# Substitutions in a nanobody designed against an archaeal DUF2203 domain-containing protein

Target, a DUF2203 domain-containing protein from Archaea: MTRVYFSVQEANDLIKKIKPQVDKLFELNEQLHLLDNTKIEFDDDSTKSFLLEVELNKNFHEKNVELYTLLGDLIEQGCIVRDLDKMEINFYSKHDKKEILLCWKPSEEQILYWHYLGEDPEKKKSVKQLREEKIDALKKLV

Starting nanobody (numbered sequentially, not by an antibody scheme): QVQLQESGGGLVQAGGSLRLSCAASGNISLLLEMGWYRQAPGKEREFVAAINIFQRTEYADSVKGRFTISRDNAKNTVYLQMNSLKPEDTAVYYCASAVGDYWGQGTQVTVSS

The predicted pose of the binder on its target:
Amino acid sequence: MTRVYFSVQEANDLIKKIKPQVDKLFELNEQLHLLDNTKIEFDDDSTKSFLLEVELNKNFHEKNVELYTLLGDLIEQGCIVRDLDKMEINFYSKHDKKEILLCWKPSEEQILYWHYLGEDPEKKKSVKQLREEKIDALKKLV
Amino acid sequence: QVQLQESGGGLVQAGGSLRLSCAASGNISLLLEMGWYRQAPGKEREFVAAINIFQRTEYADSVKGRFTISRDNAKNTVYLQMNSLKPEDTAVYYCASAVGDYWGQGTQVTVSS
């Protein structure tokens, strides 16, 4: 399969569609961190304490299955989940024949930033400076 | 927190084959997608192939049908089988994470005519 490159417009259209899935993904990640950081100490080995521990472990695994299912669905649609904890999503694109990343956080209504592949994310640039017509022309050649 | 180490490069005649390997270590939970890039002297680095943990693959048009990427999730190792090599494939090949946060040091592939 050839790598799919998004224009800014194509990425903006996609994030409107997938935003609920992305919100759920990051919600599940937060819930899993809370469960992972919680120690459960029981003073006894009663059946009641054991059954509670079993139920908590079941819930943890169910949330992990849901997380990876959503992750697979988002990756298939062209999302790059860059950082689950920082809530960063990227999309492959091109600028001047070079690979770039379009950068999105779910708190933002649209794609605002980009940077070259392998470049420090702190050097991200505004998409207003991006020449979207050139990217659309390159998309027709891919 | 991720280390990538390439191996398998070398000199080969046109029409020959090479198999590159990329072993990953460290915090490998960050490696949902891994890929290969290459850079020839005086040219920009370019995408070659990528594979995710679900075994889905992507190829540049220039290598499609000649190169095959594969992934052993148990060993956290990605392979690039390069067949029907051409002098134009001469480059340093880099293993990388999907977004380029982590890169190996590169392995030289030289294809003689």

All structures and effects on binding reported here were computed, not measured.

## 1. F54Q and V99D

Following F54Q and V99D, predicted affinity decreased relative to the starting design, which remained the lead. F54 in CDR2 had packed against target helix residues G72 and I75, and V99 in CDR3 against target strand residues I80, R82 and L101. The variant could not be placed reliably. Polar side chains probably suited these largely nonpolar patches poorly.

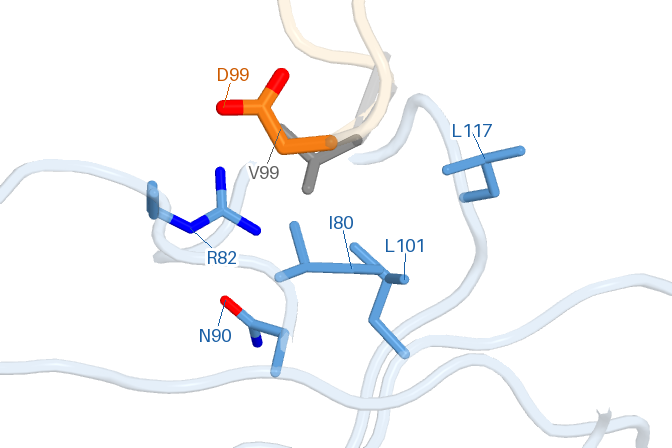
V99D near target I80, R82 and L101, with the old side chain in gray, the new one in orange and target residues in blue. Throughout, dashed lines are the polar contacts of just the one model drawn; only those that persist from model to model count as bonds in the text.

## 2. G100R and D101E

The CDR3 pair G100R and D101E was predicted to be strongly detrimental to binding. G100 had grazed target L117 and G118, and D101 had formed a salt bridge with target R82. No dependable binding geometry emerged. Both side chains grew, so crowding was a possible cause.

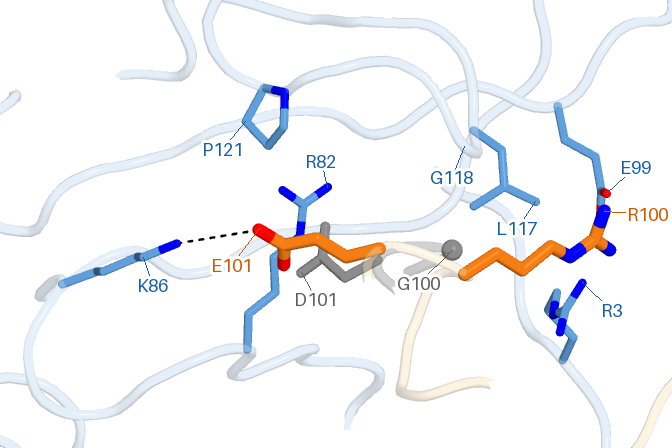
G100R and D101E near target R82, L117 and G118.

## 3. T57P and D101S

T57P with D101S gave a predicted improvement and became the current lead. CDR2 position 57 touched target M1 lightly before and after, while S101 gave up the salt bridge and only brushed target R82 and P121. In CDR1, N27 and S29 gained hydrogen bonds to target D85, and L30 packed against target D83. This apparently outweighed lost packing (E58 on target R3, V99 on target R82) and the lost backbone hydrogen bond from Y59 to target M1.

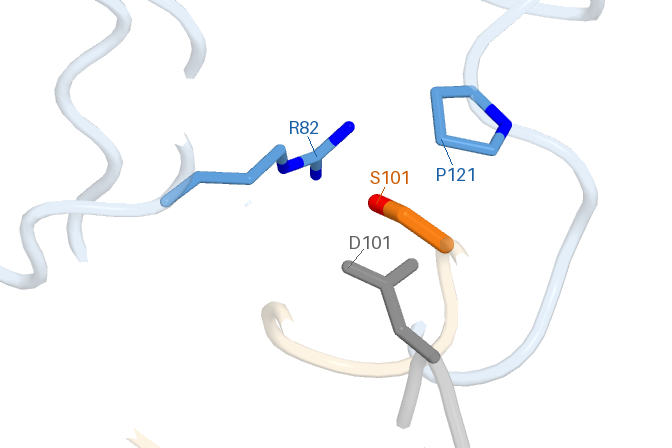
D101S near target R82 and P121.

## 4. P57A and Y102V

Modelling placed P57A with Y102V about level with the current lead, which was retained. A57 grazed target M1 as proline had, and CDR3 position 102 lost its faint contact with target D83. Binder S29 gained a backbone hydrogen bond with target L84 and packing on target D85. Neither replaced side chain appeared to contribute much.

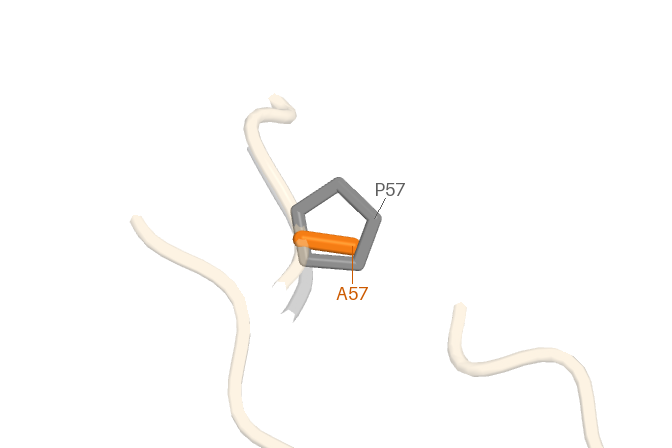
P57A, with no target residue close enough to be drawn.

## 5. I53H and S101R

With I53H and S101R, predicted affinity fell sharply relative to the current lead. I53 in CDR2 had packed against target Y68, whereas histidine made no lasting contact. R101 packed against target P121 but brought a positive charge near target K86, probably causing repulsion. The CDR1 hydrogen bonds to target D85 were also lost.

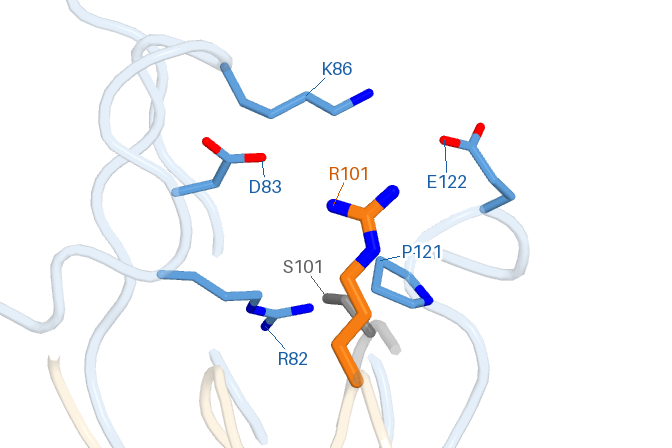
S101R near target R82, K86 and P121.

## 6. S29A and R56S

S29A with R56S was predicted to be detrimental. A29 packed against target L84 and D85 but, lacking a hydroxyl, lost the hydrogen bond to D85. In CDR2, R56 had packed against target M1 and formed a salt bridge with target E76; serine kept neither contact. The cost could not be assigned to either substitution alone.

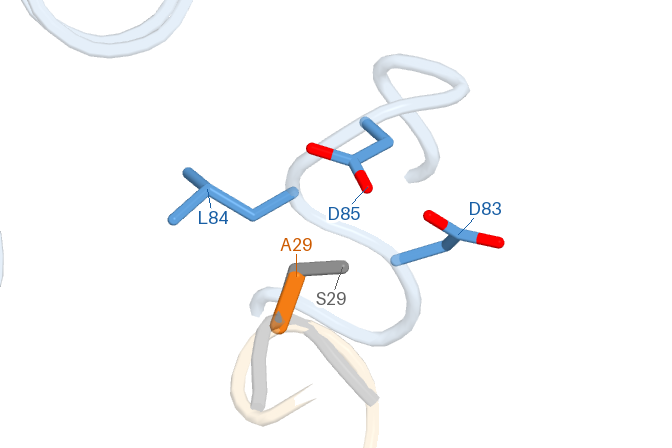
S29A near target D83, L84 and D85.

## 7. G100N and S101Y

G100N with S101Y produced a predicted decline from the current lead. The light contacts of position 100 shifted from target E119 and P121 to L117 and G118, and Y101 packed against target P121. Binder framework residues F47 and W103 lost their packing on target R3 and G118, respectively, suggesting that the added bulk displaced the framework.

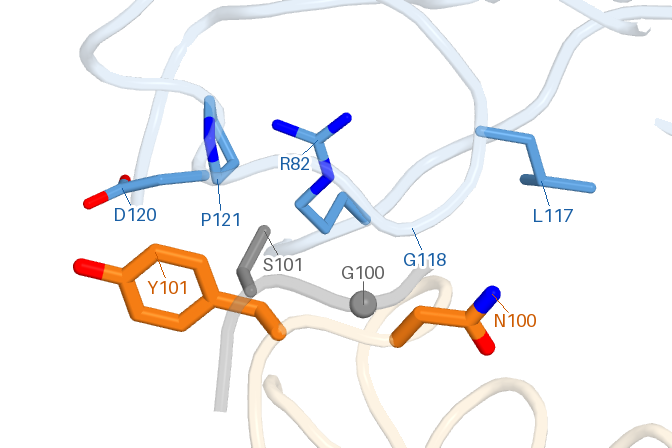
G100N and S101Y near target R82, L117, G118 and P121.

## 8. S29T and L32V

The calculation placed the CDR1 pair S29T and L32V far below the current lead. T29 lost the hydrogen bond to target D85 and only skimmed target L84. L32 had packed against both target L71 and V81, whereas the shorter valine reached only L71, probably leaving this hydrophobic patch underfilled.

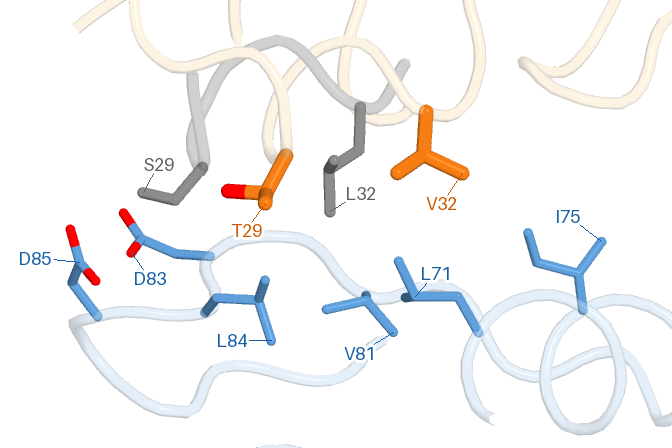
S29T and L32V near target L71, V81, L84 and D85.

## 9. E58D and V99M

Following E58D and V99M, predicted affinity increased, and this variant became the current lead. In CDR2, D58 kept the salt bridge to target R3 and added packing against it, but lost the glutamate's hydrogen bond to target Y92. V99 had packed only on target L101, whereas M99 also reached I80, R82 and Y92. The long, flexible methionine plausibly filled this strand surface better, although its effect was not isolated.

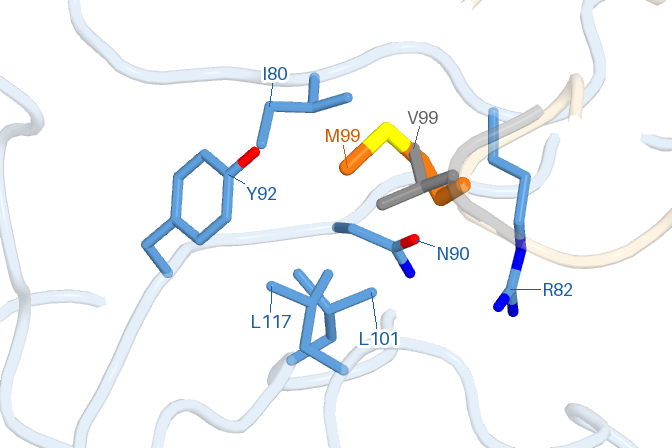
V99M near target I80, R82, Y92 and L101.

## 10. S29F and D58I

S29F with D58I was predicted to be highly detrimental. S29 had packed against target L84 and hydrogen-bonded to target D85, and D58 had paired with target R3. The variant's position on the target was uncertain, but neither hydrophobic side chain could have reproduced those polar interactions.

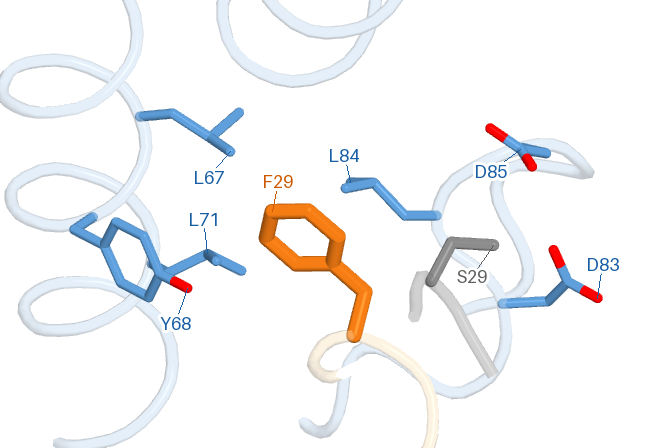
S29F near target L71, L84 and D85.

## 11. L30I and R56Q

L30I with R56Q yielded a predicted improvement and became the current lead. I30 packed against target D83 as leucine had. Q56 gave up the salt bridge to target E76 and lay lightly against target M1 and I75, so that bridge appeared dispensable. In CDR3, A98 gained a backbone hydrogen bond to target R82, which may have helped; the substituted residues' own contacts did not explain the gain.

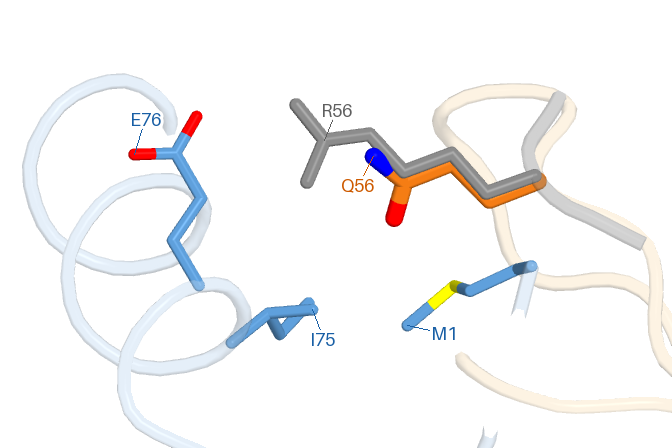
R56Q near target M1, I75 and E76.

## 12. A98Q and M99I

Modelling put A98Q with M99I below the current lead. Both positions kept their backbone hydrogen bonds to target R82. Q98 traded packing on R82 for a hydrogen bond to target D83, and the shorter I99 no longer reached target Y92. In CDR1, N27 lost its hydrogen bond to target D85 and S29 lost its hold on target L84, which the new bond apparently did not offset.

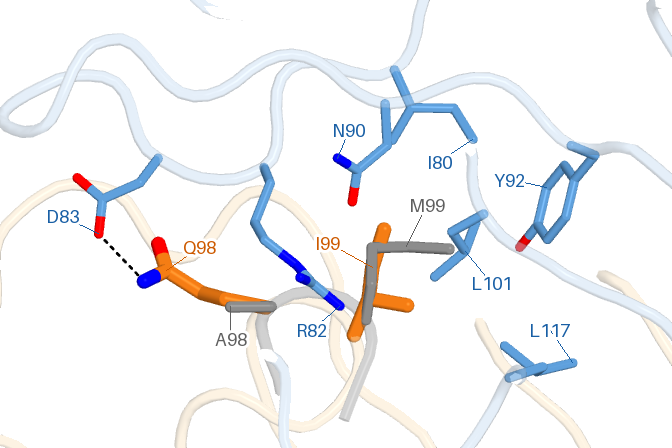
A98Q and M99I near target R82, D83, Y92 and L101.

## 13. P57N and S101M

With P57N and S101M, predicted affinity dropped steeply. In the current lead, P57 formed a backbone hydrogen bond with target M1, which N57 merely grazed. M101 packed against target R82 and P121, but binder N27 and A98 lost their hydrogen bonds to target D85 and R82, respectively. A larger residue at position 101 may again have disturbed the fit elsewhere.

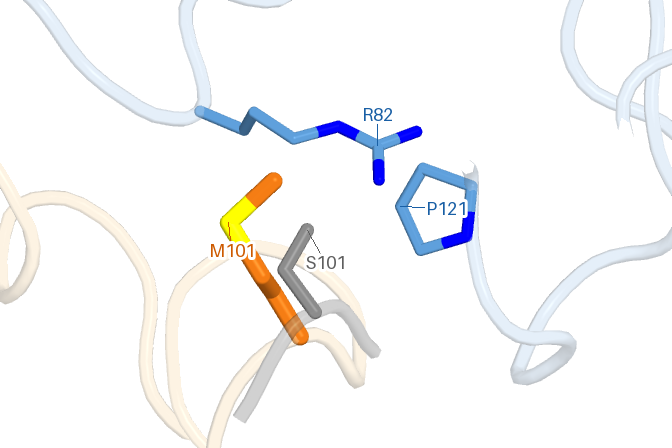
S101M near target R82 and P121.

## 14. I30R and D58Y

I30R with D58Y was predicted to be strongly detrimental. R30 kept the packing on target D83 and added a salt bridge to it. Y58 packed against target M1 and R3 but, being uncharged, lost the salt bridge to R3. Binder N27 and S29 also lost contacts with target D85 and L84, respectively. The new ion pair apparently could not compensate.

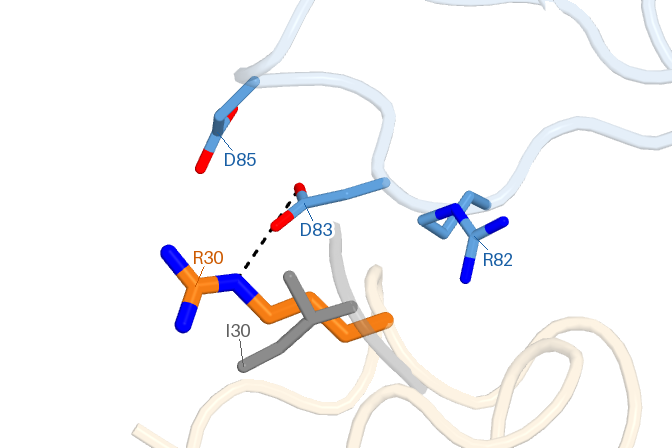
I30R near target R82, D83 and D85.

## 15. S29T and I53L

S29T with I53L resulted in a predicted decline from the current lead. This time T29 preserved the serine's contacts with target L84 and D85, and L53 packed against target Y68 as isoleucine had. Neighbouring binder F54, however, lost its packing on Y68. The altered branching at position 53 may have shifted that ring, although threonine could also have contributed.

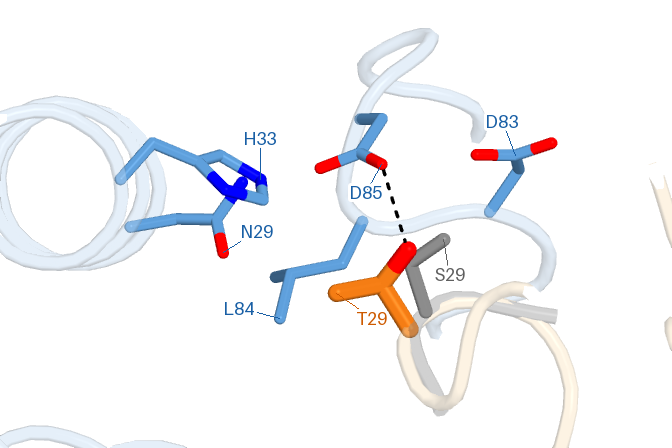
S29T near target D83, L84 and D85.

## Final design and target preferences

Variant 11 was the best design overall. It carried L30I, R56Q, T57P, E58D, V99M and D101S, had a confidently modelled interface and was predicted to bind far better than the starting design.

Final sequence: QVQLQESGGGLVQAGGSLRLSCAASGNISILLEMGWYRQAPGKEREFVAAINIFQQPDYADSVKGRFTISRDNAKNTVYLQMNSLKPEDTAVYYCASAMGSYWGQGTQVTVSS

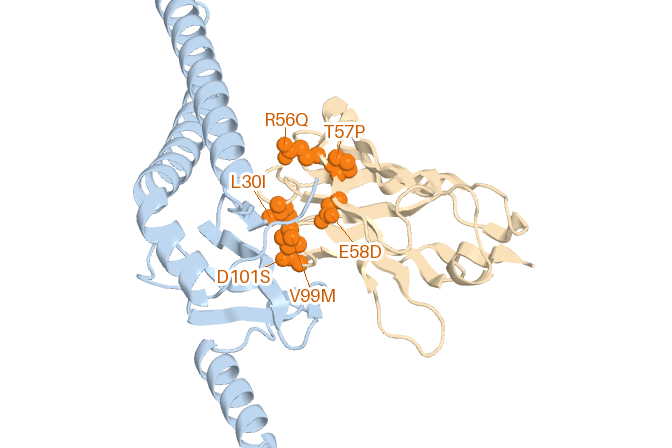
The final complex, with the target in pale blue, the binder in pale orange and the side chains that differ from the start as orange spheres.

Because every variant contained two substitutions, preferences at single positions remained inferences. The predictions favored hydrophobic coverage of two target surfaces. Binder L32, I53 and F54 covered the helix bearing Y68, L71, G72 and I75, with L32 extending to V81 and L84. A long nonpolar side chain, M99, spanned target strand residues I80, R82, Y92 and L101. Binder framework residues Y37, F47 and W103 added packing around target R3, L117 and G118.

The favored polar anchors were an acidic residue at binder position 58 facing target R3, and N27 and a small hydroxyl-bearing S29 at target D85. Backbone hydrogen bonds joined binder S29 to target L84, P57 to target M1, and A98 and M99 to target R82.

The predictions disfavored polar or shorter residues at the hydrophobic positions, loss of the charge at position 58, replacement of S29, and added bulk at positions 98, 100 and 101, including a positive charge near target K86. Salt bridges to target E76 and R82 appeared unnecessary, and new contacts tended not to pay off when CDR1 loosened its hold on target L84 and D85.